# Reading a binder interface on a response regulator receiver protein

The binder covers a patch of helices and neighbouring loops on a response regulator receiver protein from *Desulfococcus*, where nonpolar side chains lie among charged and polar ones. All structures and binding effects here are computed, not measured, however believable they seem.

Target: MMSGSTSRESGVSCILVVEDNDQLRKTLCEVLAENLSGVAVVAASSCEEAVARIFRSVPDVIITDIHLPGKSGLVLTEKVKAQYPCLPVIIHTQYTLPEYREAAEALGADLFLVKGKIQLNRLCRLIGGFLD

Starting minibinder: GLSEYRLNFQQTVTLPGGETYIVDVFIRVVRDDEDGREVEEDLTAIVERAADEKTRKYIAAKVFLVVYENDPELFADPNTRRRFRVVDEDGEEQ

This is the structural model for those sequences.
């Protein structure tokens, strides 16, 4: 589903990657575009930029870090789920402490993934599982 | 030696359905004076009235979010002994 609203675009799913590290953000976008067919990958480097992009065009899945400039990916998760309860939000973060996972889950995150513990190919398969 | 720091504040938590809870948050941090490393972190959130487990978990998430947004360093070191509790006014968990 391209947007959570009525979408006339067929065969193209939109993935929003929210990551402030330039190298990682570019790598994630490239890997997703190369390994998933029928996707458009867009990026944001902050919670605020992500909100603005979602406002213009609702993605089919969001992958976000917790650590972002300004407001965190936890705030982003809360905001997205308040407005689009069925829009999948995947947390991809360096944080391993159970408090982060518990907070993310209670705020509505659909999946919690730890950077460096999941191979990029597996990440792509999990994300693909949230798309049509 | 060790130095102890305390931070207390009150947080209003609004549930998705609009119901609000007033929560008193008490944070205690113990630091090693020689290297500045946090040895202990204790966060207790006291909810003004009884709440079921789902509500307490949501309140815990919102309190954690507020703390993280104001000081991400508090939950950064996995070697720090820490406790994070959400209790009612009687001090009972769950």

Substitutions are always in the binder. Each design modifies, and is compared with, the best design so far, initially this starting sequence.

## Design 1

Helix residue Lys62 forms a salt bridge with target Glu78, and loop residue Pro78 grazes target Leu97. What follows from changing lysine 62 to asparagine and proline 78 to asparagine?

Prediction: Computed binding goes down sharply, and no reliable arrangement emerges. Losing the charge pair may contribute.

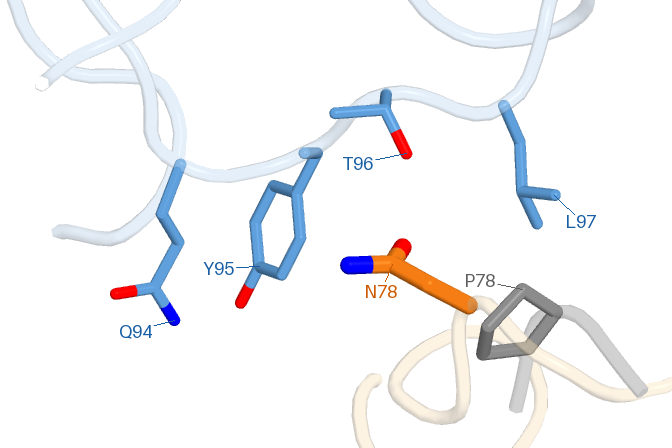
Proline 78 to asparagine near target Thr96 and Leu97, with the old side chain gray, the new orange and the target blue. Throughout, dashed lines are the polar contacts of just the one model drawn; the discussion ignores those that don't recur across predictions.

## Design 2

Strand residue Phe26 lacks steady target contact. Helix residue Tyr68 packs against target Ile66, Ser72, Tyr95 and Tyr100 and hydrogen-bonds to His67 and Tyr95. How do phenylalanine 26 to asparagine and tyrosine 68 to leucine fare?

Prediction: Modelled binding strengthens, and both carry forward. Leu68 touches only target Tyr100. Binder Leu65 reaches target Leu107, while binder Glu69 trades hydrogen bonds to target Ser72 for a salt bridge with Lys71. The smaller leucine may let the helix settle differently.

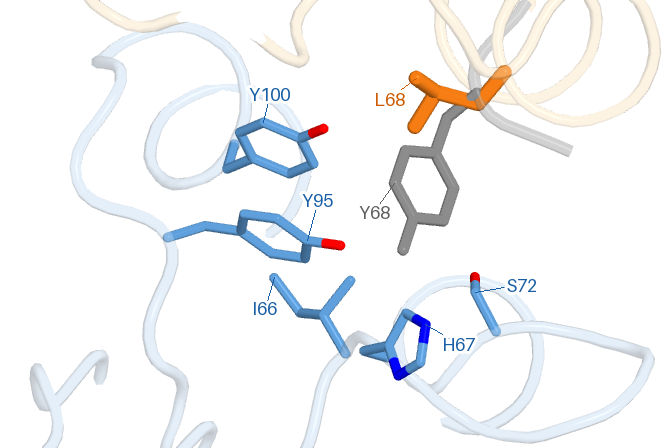
Tyrosine 68 to leucine near target His67, Tyr95 and Tyr100.

## Design 3

Helix residue Glu69 pairs with target Lys71. Loop residue Phe75 lies against target Glu99 and Tyr100. What about glutamate 69 to tryptophan and phenylalanine 75 to tryptophan?

Prediction: The modelled interaction gets much weaker. Trp69 meets target Gly70 and Lys71, and Trp75 hydrogen-bonds to target Glu99, apparently poor compensation for the lost salt bridge and Tyr100 packing.

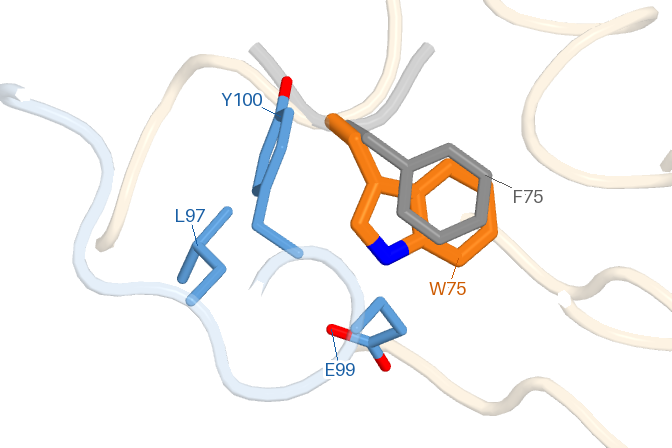
Phenylalanine 75 to tryptophan near target Glu99 and Tyr100.

## Design 4

Helix residue Tyr58 hydrogen-bonds to target Glu78, and binder Pro78 brushes target Leu97. Do tyrosine 58 to phenylalanine and proline 78 to serine matter?

Prediction: Computed binding is essentially unchanged, and neither is kept. Both new residues touch the target lightly, suggesting that the tyrosine's hydrogen bond is dispensable.

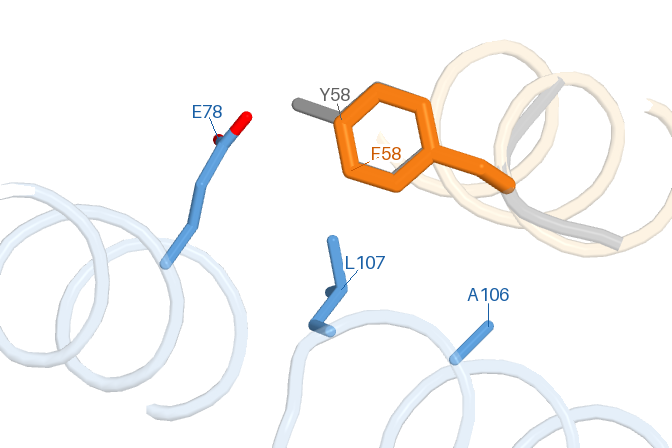
Tyrosine 58 to phenylalanine near target Glu78 and Leu107.

## Design 5

Helix residue Leu65 contacts target Leu74, Val75 and Leu107, and strand residue Arg82 contacts target Leu97. What comes of leucine 65 to methionine and arginine 82 to methionine?

Prediction: A far weaker binder is expected. Met65 keeps its partners, but Met82 leaves Leu97. Binder Leu68 loses target Tyr100 and binder Phe75 loses target Glu99, suggesting wider loosening.

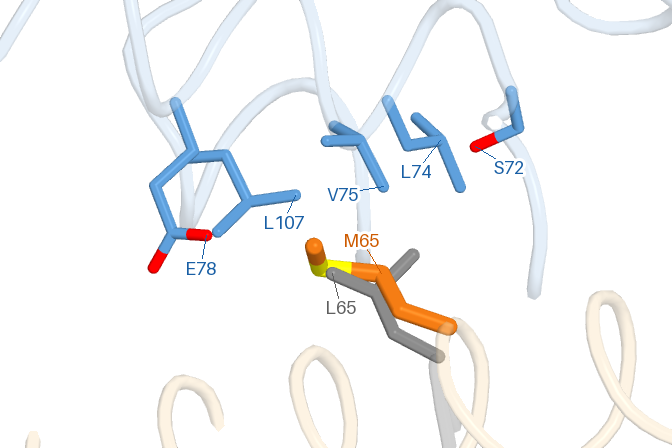
Leucine 65 to methionine near target Leu74, Val75 and Leu107.

## Design 6

Strand residues Leu15 and Gly36 lack steady target contacts, while helix residue Lys57 skims target Ala106. What about leucine 15 to methionine, glycine 36 to asparagine and lysine 57 to arginine?

Prediction: Computed binding goes down. The contacts stay the same and offer no explanation.

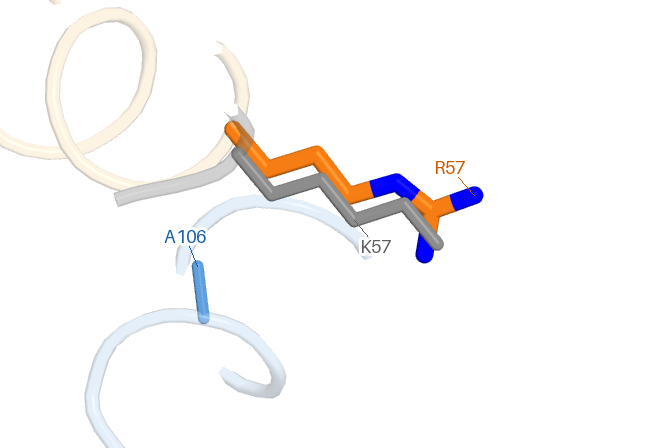
Lysine 57 to arginine near target Ala106.

## Design 7

Helix residue Phe64 nestles among target Leu74, Glu99, Tyr100 and Ala103. Binder Phe75 also meets Glu99 and Tyr100, and strand residue Phe84 meets Glu99. How do phenylalanine 64 to tryptophan, phenylalanine 75 to glutamate and phenylalanine 84 to arginine fare?

Prediction: Modelled binding is much weaker, with no dependable placement. Crowding at 64 or a negative charge near target Glu99 could contribute.

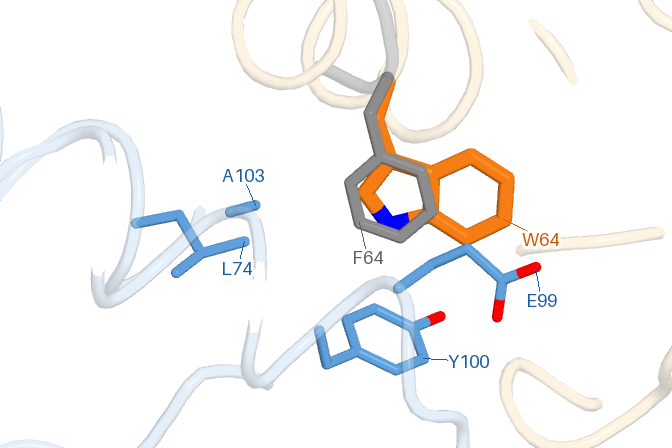
Phenylalanine 64 to tryptophan near target Leu74, Tyr100 and Ala103.

## Design 8

Binder Leu68 and Phe75 both rest against target Tyr100. What follows from leucine 68 to tyrosine and phenylalanine 75 to glycine?

Prediction: The pair is expected to reduce affinity. Tyr68 contacts target Ser72 and Tyr100, and binder Leu74 now supplies the backbone hydrogen bond to Tyr100 that Phe75 made. Glycine, however, cannot replace the ring's packing, a likely cost.

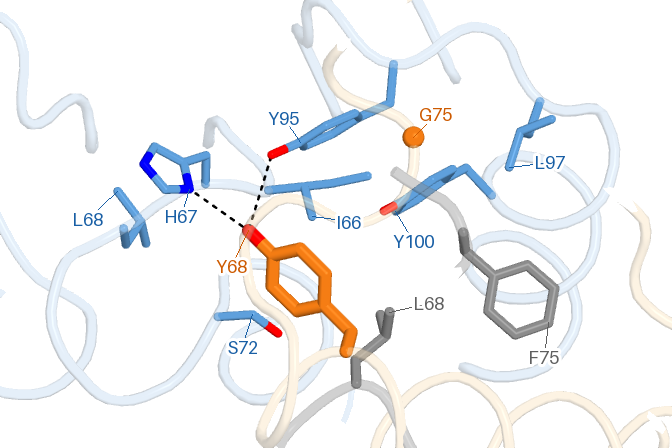
Leucine 68 to tyrosine and phenylalanine 75 to glycine near target Ser72, Tyr95 and Tyr100.

## Design 9

Loop residue Asp35 and helix residue Val66 lack steady target contacts, and binder Pro78 grazes target Leu97. What about aspartate 35 to threonine, valine 66 to threonine and proline 78 to glutamate?

Prediction: Computed binding goes up, and all three carry forward. Binder Glu78 hydrogen-bonds to target Thr96 and lies along Leu97. Its reach may help, although the threonines, without steady contacts, could act indirectly.

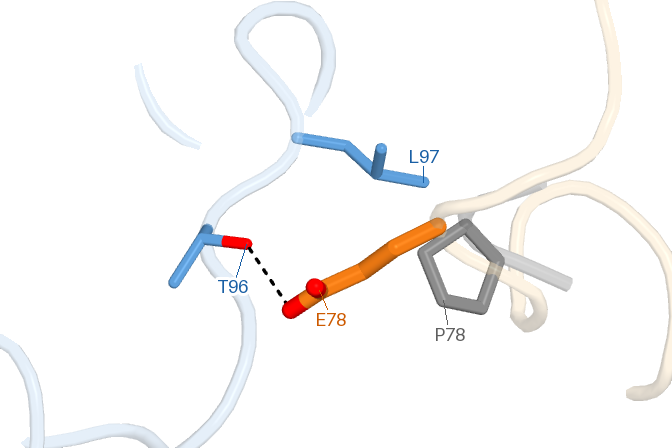
Proline 78 to glutamate near target Thr96 and Leu97.

## Design 10

Binder Tyr58 contacts target Glu78 and Leu107, and binder Phe75 covers target Glu99 and Tyr100. How do tyrosine 58 to histidine and phenylalanine 75 to valine fare?

Prediction: Modelled affinity drops steeply. His58 hydrogen-bonds to target Ala106's backbone instead, and Val75 keeps only the backbone bond to Tyr100. Lost packing probably matters.

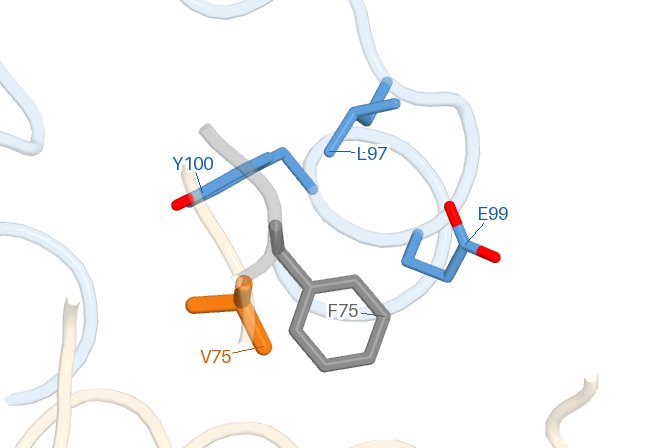
Phenylalanine 75 to valine near target Glu99 and Tyr100.

## Design 11

Binder Lys62 and Glu69 pair with target Glu78 and Lys71 respectively, and binder Phe75 meets target Glu99 and Tyr100. What comes of lysine 62 to leucine, glutamate 69 to phenylalanine and phenylalanine 75 to leucine?

Prediction: Computed binding falls greatly, and the binder's position becomes uncertain. Nonpolar replacements cannot form either salt bridge, a plausible cause.

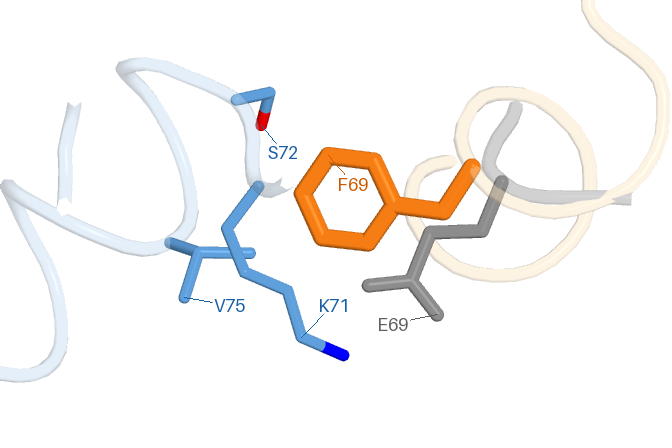
Glutamate 69 to phenylalanine, overlaid on the earlier pose, near target Lys71, Ser72 and Val75.

## Design 12

Strand residue Ile27 and loop residue Asp90 lack steady target contacts, while binder Leu68 touches target Tyr100. What about isoleucine 27 to valine, leucine 68 to asparagine and aspartate 90 to asparagine?

Prediction: The modelled interaction gets weaker. Asn68 hydrogen-bonds to Tyr100, whose ring may prefer a nonpolar neighbour.

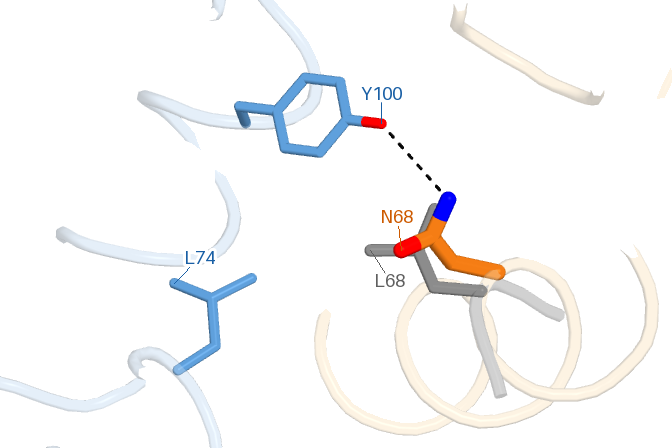
Leucine 68 to asparagine near target Leu74 and Tyr100.

## Design 13

Binder Gly36 has no steady target partner, and loop residue Ala76 brushes target Leu97. What follows from glycine 36 to asparagine and alanine 76 to threonine?

Prediction: The pair is expected to enhance affinity and is kept. Unchanged contacts leave the gain unexplained.

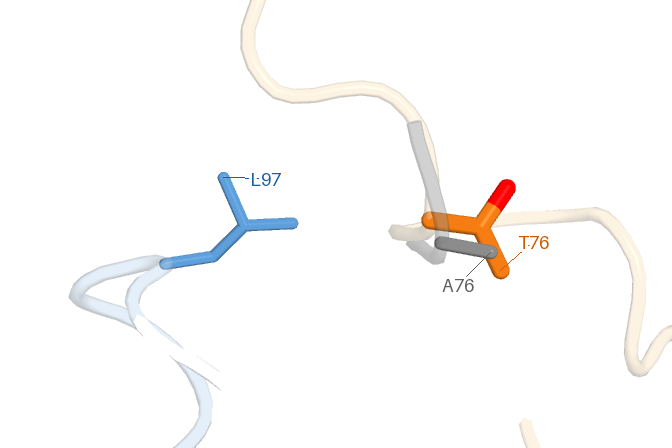
Alanine 76 to threonine near target Leu97.

## Design 14

Binder Leu65 sits against target Leu74, Val75 and Leu107, and binder Thr76 skims target Leu97. How do leucine 65 to isoleucine and threonine 76 to glutamine fare?

Prediction: Computed binding goes up, and both carry forward. Ile65 keeps Leu74 and Val75 but loses Leu107. The longer Gln76 hydrogen-bonds to target Tyr100, possibly explaining the gain.

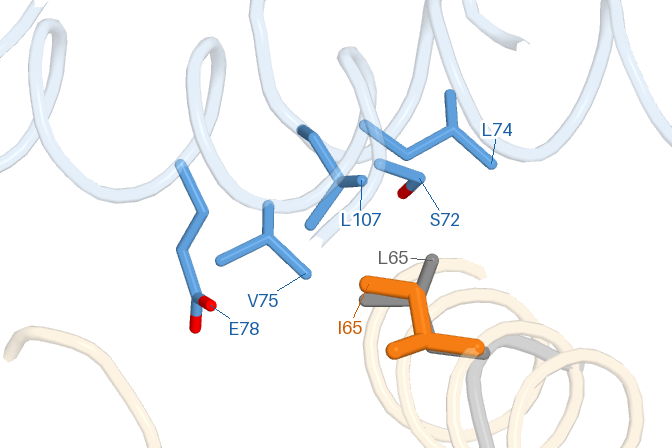
Leucine 65 to isoleucine near target Leu74, Val75 and Leu107.

## Design 15

Binder Lys62 pairs with target Glu78, and binder Phe75 contacts target Glu99 and Tyr100. What about lysine 62 to arginine and phenylalanine 75 to lysine?

Prediction: A much weaker binder is expected. Arg62 preserves the salt bridge, but Lys75 makes no lasting contact and binder Gln76 loses Tyr100, making the missing ring the likelier cause.

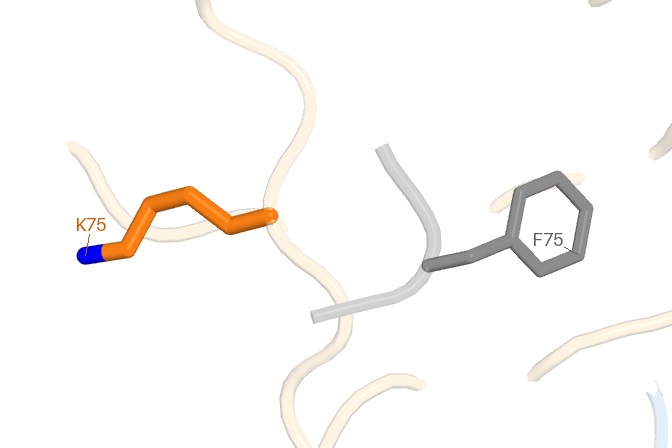
Phenylalanine 75 to lysine, with the old binder overlaid on the new pose and no target residue close enough to draw.

## Design 16

Binder Tyr58 meets target Glu78 and Leu107, and loop residue Asp77 grazes target Leu97. What comes of tyrosine 58 to leucine and aspartate 77 to lysine?

Prediction: Modelled binding weakens. Leu58 only brushes target Ala106 and Leu107, and Lys77 still grazes Leu97. Binder Phe84 gains contact with target Glu99, but binder Lys62 loses its packing against target Glu78. A large ring at 58 may support this region.

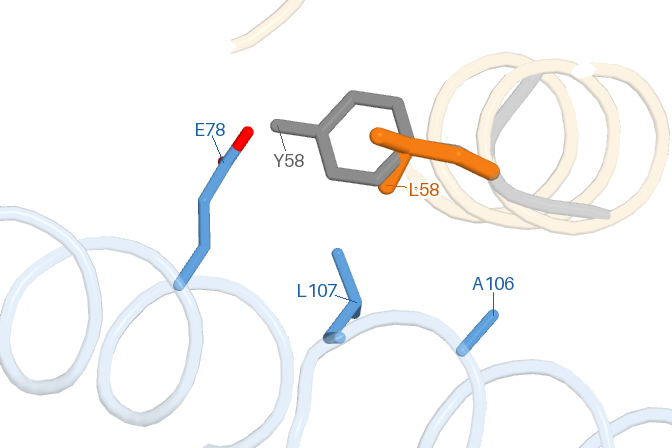
Tyrosine 58 to leucine near target Glu78, Ala106 and Leu107.

## Design 17

Binder Phe64 sits among target Leu74, Glu99, Tyr100 and Ala103, and binder Arg82 rests against target Leu97. What about phenylalanine 64 to tyrosine and arginine 82 to asparagine?

Prediction: Computed binding goes down markedly. Tyr64 keeps only Glu99, and Asn82 hardly reaches Leu97. Binder Gln76 gains target Tyr95, but binder Phe75 and Glu78 lose their packing. The added hydroxyl may not fit.

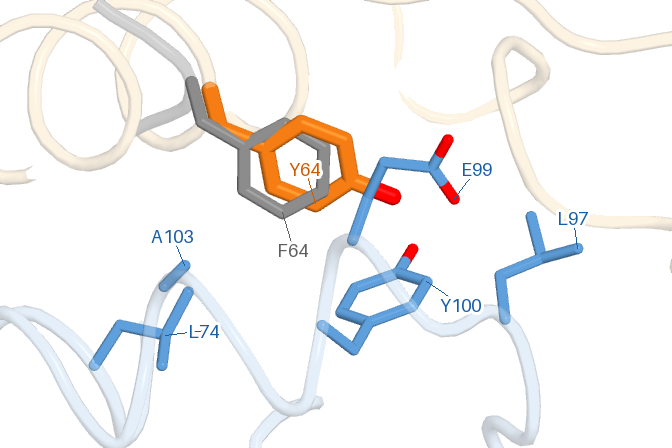
Phenylalanine 64 to tyrosine near target Leu74, Glu99, Tyr100 and Ala103.

## What this target wants

Design 14 is best overall, with a confidently modelled interface and far stronger predicted binding than the start.

Final sequence: GLSEYRLNFQQTVTLPGGETYIVDVNIRVVRDDETNREVEEDLTAIVERAADEKTRKYIAAKVFITVLENDPELFQDENTRRRFRVVDEDGEEQ

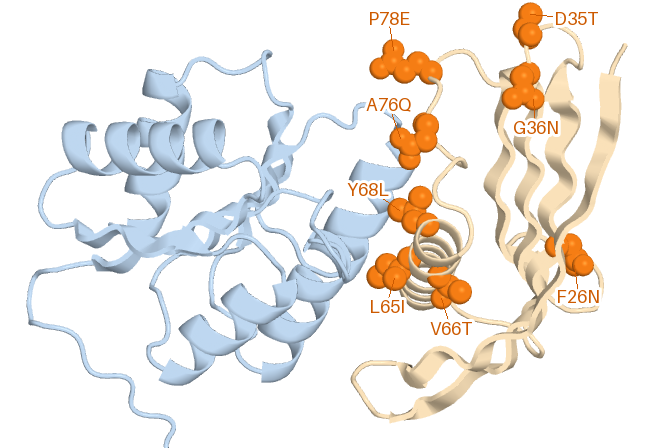
The final complex, with the target pale blue, the binder pale orange and changed side chains as orange spheres.

Substitutions came in groups, so individual preferences are inferences. The predictions favor a nonpolar centre: binder Phe64, Leu68 and Phe75 around target Tyr100, isoleucine or leucine at 65 against target Leu74 and Val75, and little Ala61 against target Ala103 and Leu107. Tyrosine or phenylalanine suits binder position 58.

Around that centre, they favor complementary charges, with binder Lys62 facing target Glu78 and binder Glu69 facing target Lys71. Long polar side chains complete the interface: binder Gln76, Glu78 and Arg82 reach target Tyr100, Thr96 and Leu97 respectively.

The predictions argue against enlarging Phe64, replacing Phe75 or Arg82, removing either salt bridge, or trading Leu68's packing for a small polar group.